A phenylalanine on one of the target's helices marks the heart of this site, with leucines and acidic side chains nearby. The target is a conserved protein from Sulfolobus acidocaldarius, and the binder is a helical minibinder of 91 residues. Every structure and change in binding described here is computed, not measured.

Target: MERFRELLIDLSVSPKIQNYEQIIQEGNRKKYSCGNFYEGKCRKYLVNSEAPALWISNNEMDPHPILCYICPYFSLRQDDSRRVAFDLFEILLYYESLGEQIEKELIIMDQKTSLSNQNFYIRRRREELIHLLEETRSKLRISKLLIQILFKK

Starting binder: GKIDFKKARRLLKYAAFVLWNMDESMLENEDLRDELLDAMDDANDAMRDGDSEEARRIIKEIMKKVEKMRKRYRKGRTLYRLLFRVYKILQ

Folding the sequences together gives this model.
């Protein structure tokens, strides 16, 4: 039987960030175009003890762009939905689940069609899913890095 | 609905990660970390076997032992919240 002490290796090894400039640029693009970010503050996240103090000003969050890169709540329009507690494990869980869902869709798609039977629309859909999977894996990697920074001894 | 054992086991792994990274000073005794990790292994095994009642019982016992840490430490609050999420999934 596997023990958690043995399974914790993947969360304990810091991934190397490739394309960090592109990640920060995208984070900044999301931050300053997000409808929930105005007057210098994010109105989506509730400040709590888990948020890094450097991101908090006047009891509201001014997130580092790396948080905005992984944020699943990005919206071009100010939304009416409830604010959410800041929780990196919820973000991590979201991208793990999404990645698995995309992988399952790709497997099912490949089982139902051979390459000789794939039409243009099926190939385009497949390429879109592959791109989404790559983005999801990038955000998952960054979420793990942030968790290590905040929680590793 | 069916119990999402995969999600529950994933959350329990995150709880184990938080516990693994707590300082000894946050734990009431030197054996507590190992005791809780062993219990988490037992709960994980029960979930792999589809035994939600046994897993839920073990998680509840772990949560009782984490309660004081929840009130005193940020990592304790995080640990308890993850365990609570596991407990709720197993219902």

That phenylalanine, target F89, meets binder helices 1 and 4, while helix 2 lies along the target's N-terminus. Each design is compared with the parent, the best binder so far. Swapped residues always belong to the binder, and the partners they touch to the target.

Design 1 is V18->N + D45->N. V18 in helix 1 rests on F89, and D45 in helix 2 touches M1. The pair is predicted to be very harmful. No reliable pose emerges, perhaps because a polar amide suits the aromatic ring poorly.

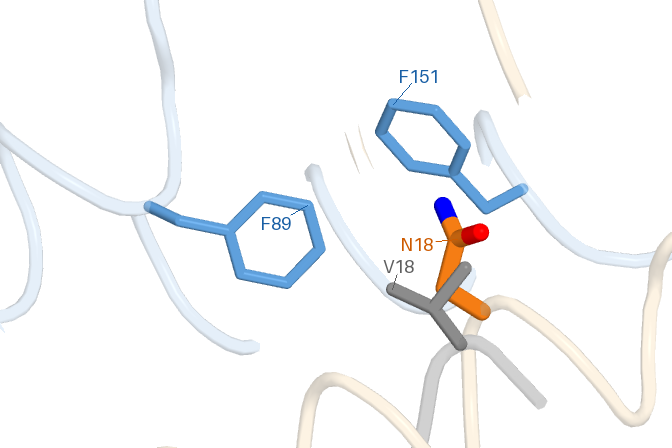
V18->N near target F89 and F151, with the old side chain gray, the new one orange and target residues blue. Here and below, any dashes link polar atoms that lie close in one sampled model; only those that persist from model to model count as bonds in the text.

Design 2 is L11->Q + F17->L + N44->L. In helix 1, L11 touches L93 and F17 meets target L11 and I147; N44 in helix 2 touches F4. This set is predicted to be very harmful. The binder docks differently: Q11 hydrogen-bonds to E96, L17 meets F89 and F151, and L44 has no steady partner. Altering helix 1's nonpolar face probably unseats it.

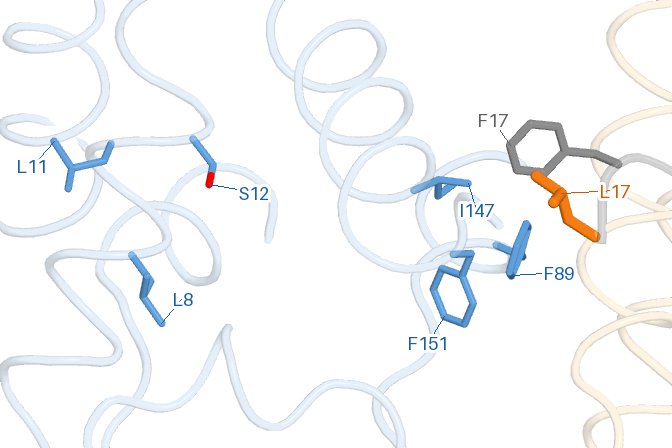
F17->L among target L11, F89, I147 and F151.

Design 3 is N21->Y + L82->D + R85->Y. N21 in helix 1 touches F151 and K152 and hydrogen-bonds to the K153 backbone; in helix 4, L82 meets F89 and R85 forms a salt bridge with E90. The predicted effect is very harmful. Placement becomes uncertain, and burying a carboxylate against F89 is one plausible cost.

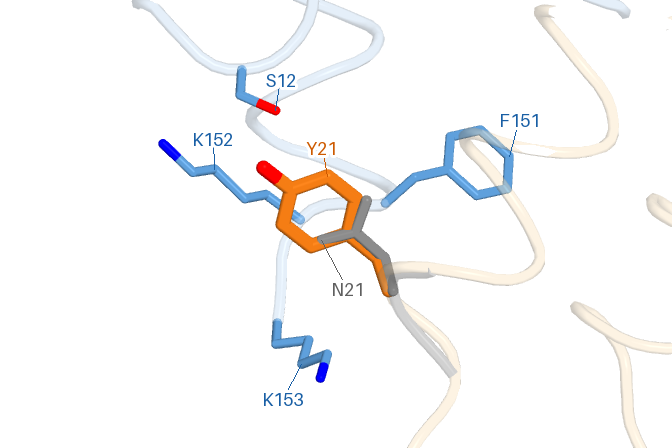
N21->Y laid onto the parent's pose, near target F151, K152 and K153.

Design 4, N21->Y + L82->A, again changes the amide by the target's C-terminus and the leucine on F89. It too is predicted to be very harmful. The pose is unresolved even without the aspartate, so tyrosine may crowd the terminus, alanine may leave a gap, or both.

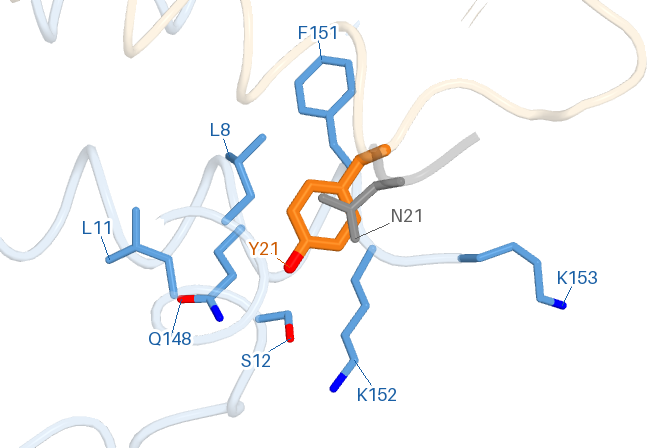
N21->Y near target Q148, F151, K152 and K153.

Design 5 is R33->K + L82->I. R33 in helix 2 sits near the likewise positive K153, and L82 lies against F89. These conservative swaps are predicted to be harmful. Both new residues keep those neighbors; elsewhere, binder F17 gains target L8 and binder R77 loses its hydrogen bond to target S49. The contacts offer no clear explanation.

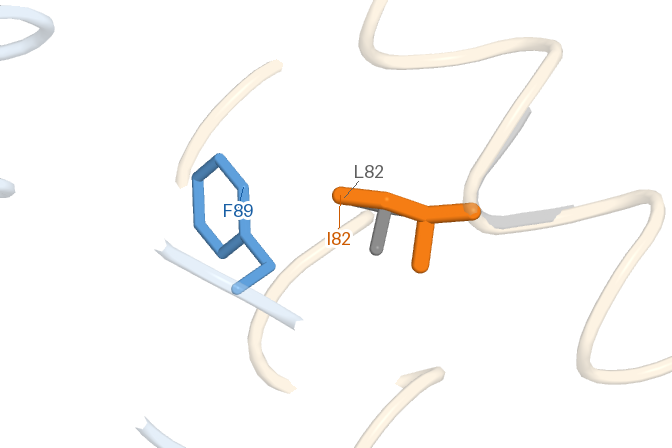
L82->I beside target F89.

Design 6 is K13->R + D23->E + R74->F. K13 in helix 1 touches F4 and pairs with D10, loop residue D23 has no steady partner, and R74 in helix 4 touches S49. The combination is predicted to be helpful and replaces the starting binder as the parent. R13 lies on F4 and L7 and pairs with E96, E23 grazes K153, and F74 meets E50 and F151. Added nonpolar packing may explain the gain, though no single swap can claim it.

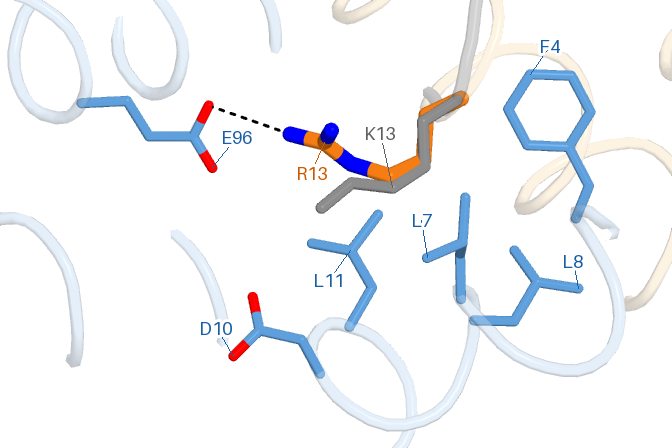
K13->R among target F4, L7, D10 and E96.

Design 7 changes helix 1 with R10->K + Y14->Q + N21->L. R10 pairs with E96 and E100, Y14 nestles among target L11, F89, L92 and L93 while hydrogen-bonding to E96, and N21 touches F151 and K152. The result is predicted to be very harmful. No dependable pose remains, possibly because glutamine cannot fill the nonpolar space that tyrosine's ring occupies.

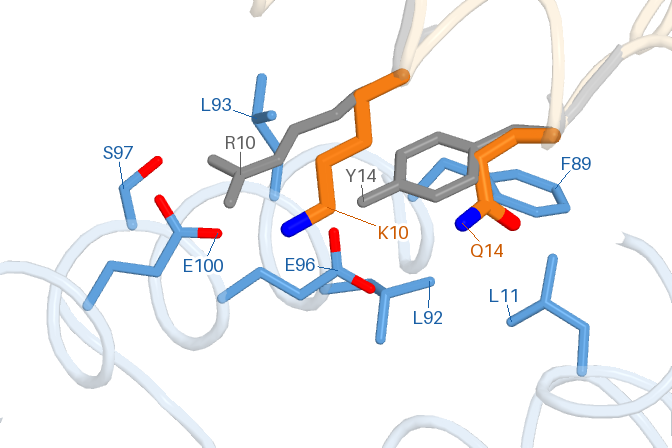
Y14->Q and R10->K laid onto the parent's pose, near target F89, L93, E96 and E100.

Design 8 is R9->N + R48->Q. R9 in helix 1 only brushes F4, as R48 in helix 2 does E2. Removing these arginines is predicted to be harmful. N9 still brushes F4 and Q48 meets M1, but binder R13 and R81 lose salt bridges to target E96 and E50, respectively, suggesting an indirect effect.

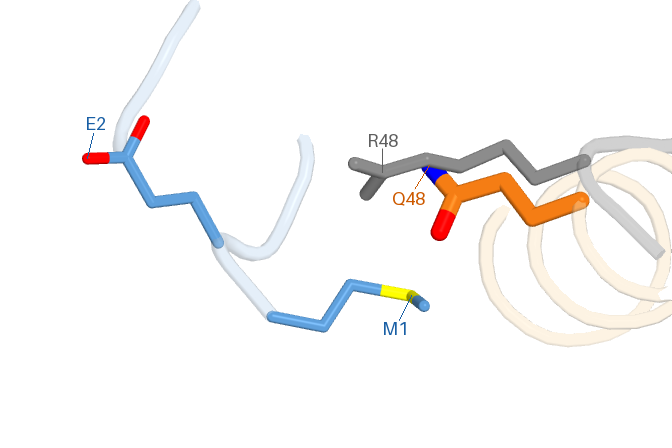
R48->Q near target M1 and E2.

Design 9 is L12->F + D38->Y + K75->E. L12 in helix 1 touches F4, D38 in helix 2 pairs with R3 and R5, and K75 in helix 4 rests on F151 and hydrogen-bonds to its backbone. Together the swaps are predicted to be very harmful. The pose shifts, F12 and Y38 lack steady partners, and E75 pairs with R3 while still touching F151. Losing polar anchors at both target termini may let the binder slide.

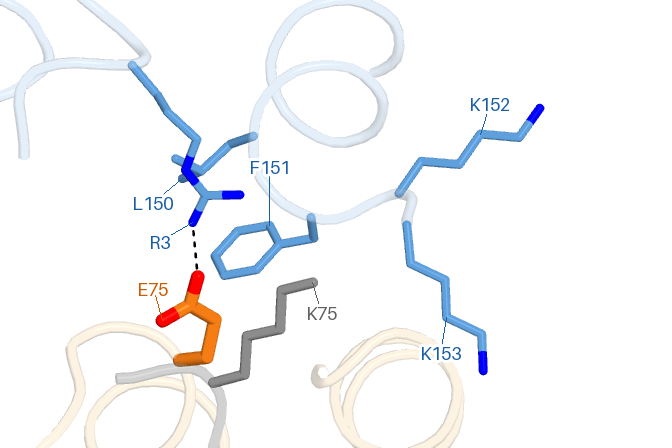
K75->E near target R3 and F151.

Design 10 is A16->M + F17->Y + R77->Y. In helix 1, A16 touches F4 and F17 meets target L8, L11 and I147; R77 in helix 4 grazes E50. A very harmful effect is predicted. M16 and Y77 find no stable contact, and Y17 only skims I147 and the C-terminal residues. Its hydroxyl may be unwelcome among the leucines.

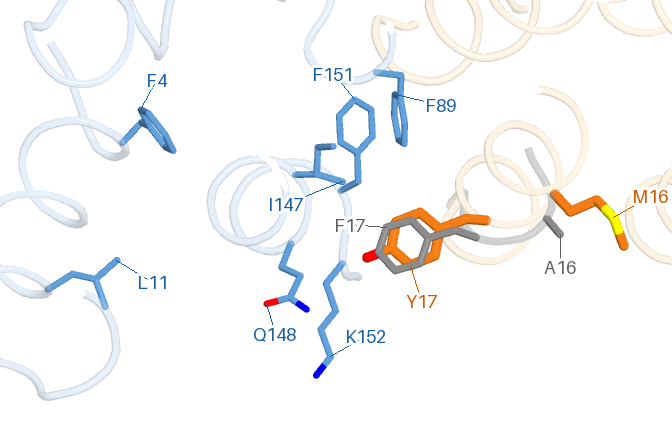
F17->Y and A16->M near target F4, L11, I147 and F151.

Design 11 is R13->K + R81->E + L82->Q. R13 touches F4 and L7 and pairs with E96; in helix 4, R81 bridges E50 and D87 while L82 covers F89. This is predicted to be very harmful, leaving no trustworthy pose. Since the starting binder docks with K13, the likelier causes are glutamate facing acids and a polar group facing F89.

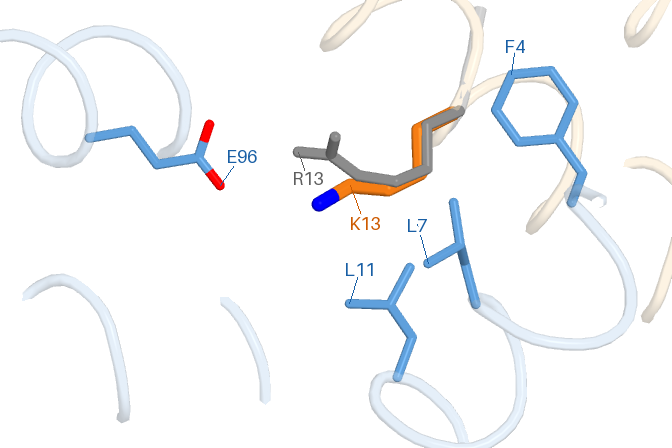
R13->K among target F4, L7, L11 and E96.

Design 12 is K6->E + F17->L, both in helix 1. K6 pairs with E100 near the positive K104, and F17 spans target L8, L11 and I147. The pair is predicted to be very harmful. E6 has no lasting contact and L17 retains only L8, suggesting that both the broken salt bridge and leucine's shorter reach could carry a cost.

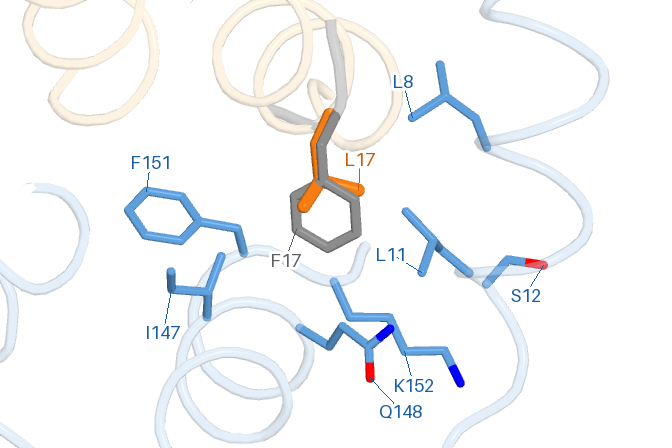
F17->L among target L8, L11 and I147.

Design 13 is N44->D + R85->E. N44 touches F4, and R85 pairs with E90. Introducing these acids is predicted to be very harmful. Neither holds a partner, and binder K7 and R10 lose target L93. Repulsion from E90 probably contributes, even though binder R81 takes over that salt bridge.

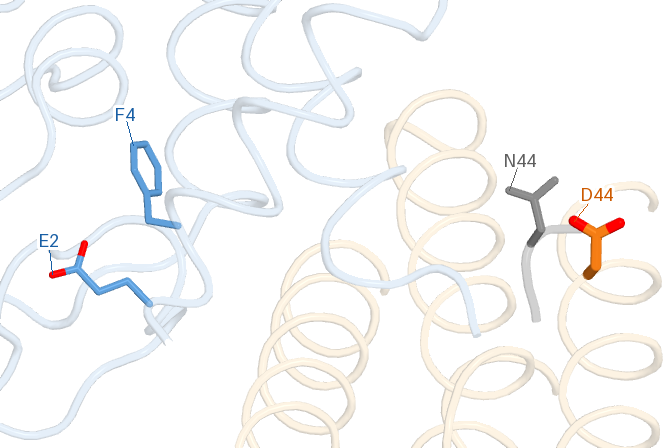
N44->D near target E2 and F4.

Design 14 changes helix 2 with R33->Q + D41->S. R33 sits near K153, while D41 pairs with R3 and hydrogen-bonds to the F4 backbone. Predicted to be helpful, this design becomes the parent. Q33 grazes K153, and S41 lightly touches R3 and L7. Nearby contacts rearrange, with binder A16 moving from target F4 to L7 and binder R9 pairing with target E6. Reduced repulsion or a better seated N-terminus could account for the gain.

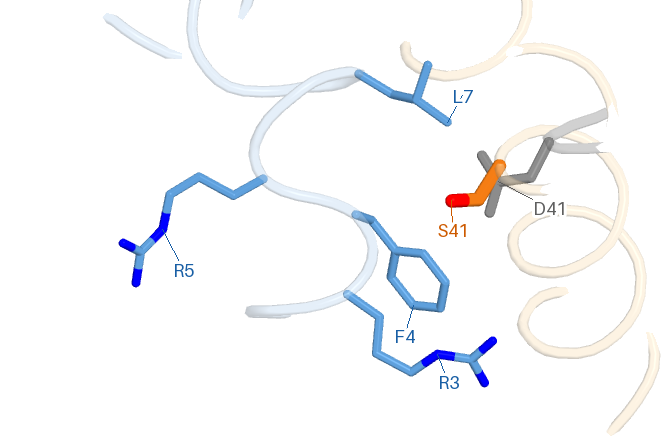
D41->S near target R3, F4, R5 and L7.

Design 15 changes helix 4 with K75->Y + R81->W. K75 holds the F151 backbone, and R81 bridges E50 and D87. The swaps are predicted to be very harmful. The binder finds no convincing pose, plausibly because bulky neutral rings cannot replace those charged contacts.

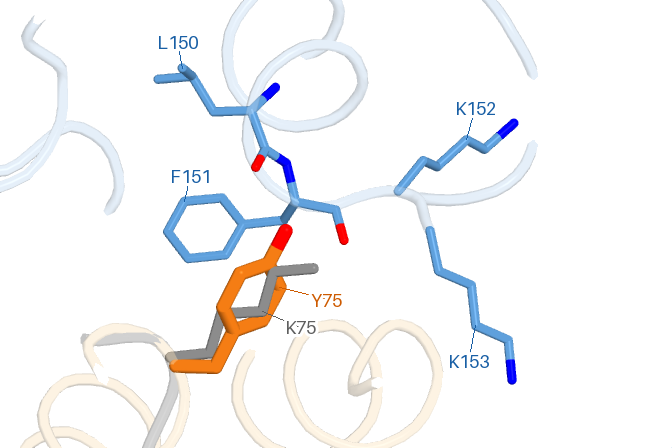
K75->Y laid onto the parent's pose, near target L150, F151 and K152.

Design 16 is D34->E + R77->Q + T78->V. D34 in helix 2 grazes F4; in helix 4, R77 brushes S49 and E50, and T78 meets F89 and F151. The set is predicted to be helpful and is kept. E34 now rests on F4, Q77 skims S49, and V78 touches E50 as well as both rings. Valine resembles threonine in shape but lacks the hydroxyl, which may suit this aromatic patch, while glutamate's extra length may help it reach F4.

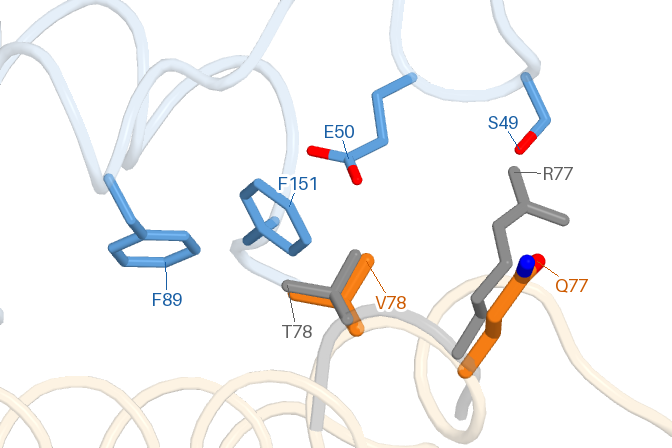
T78->V and R77->Q near target S49, E50, F89 and F151.

Design 16 is the best overall, with a confidently modelled interface and far better predicted binding than the start. It carries K13->R + D23->E + R33->Q + D34->E + D41->S + R74->F + R77->Q + T78->V.

Final binder: GKIDFKKARRLLRYAAFVLWNMEESMLENEDLQEELLDAMSDANDAMRDGDSEEARRIIKEIMKKVEKMRKRYFKGQVLYRLLFRVYKILQ

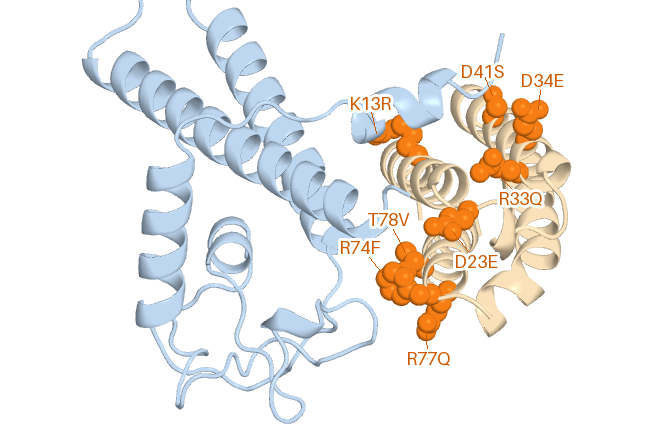
The final complex, with the target pale blue, the binder pale orange and side chains that differ from the start as orange spheres.

What does this target want? Because the swaps come in groups, each position's role is an inference. The predictions favor a nonpolar center: binder Y14, V18, V78 and L82 around target F89, binder F74 against target F151, and binder F17 against target L11 and I147. At the target's C-terminus they favor keeping binder N21 and K75 as hydrogen-bond donors to the backbone, with a neutral residue at binder position 33.

Around that center they favor complementary charge: binder K6 and R10 toward the target's E96 and E100 patch, R81 toward E50 and D87, R85 toward E90, and acidic D38 toward R3. Not every salt bridge is essential, since the final binder does without the one from D41. The predictions argue against reversing the positive charges, putting polar side chains at binder positions 18 or 82, replacing the rings at 14 and 17, or placing large aromatics at 21, 38, 75 and 81.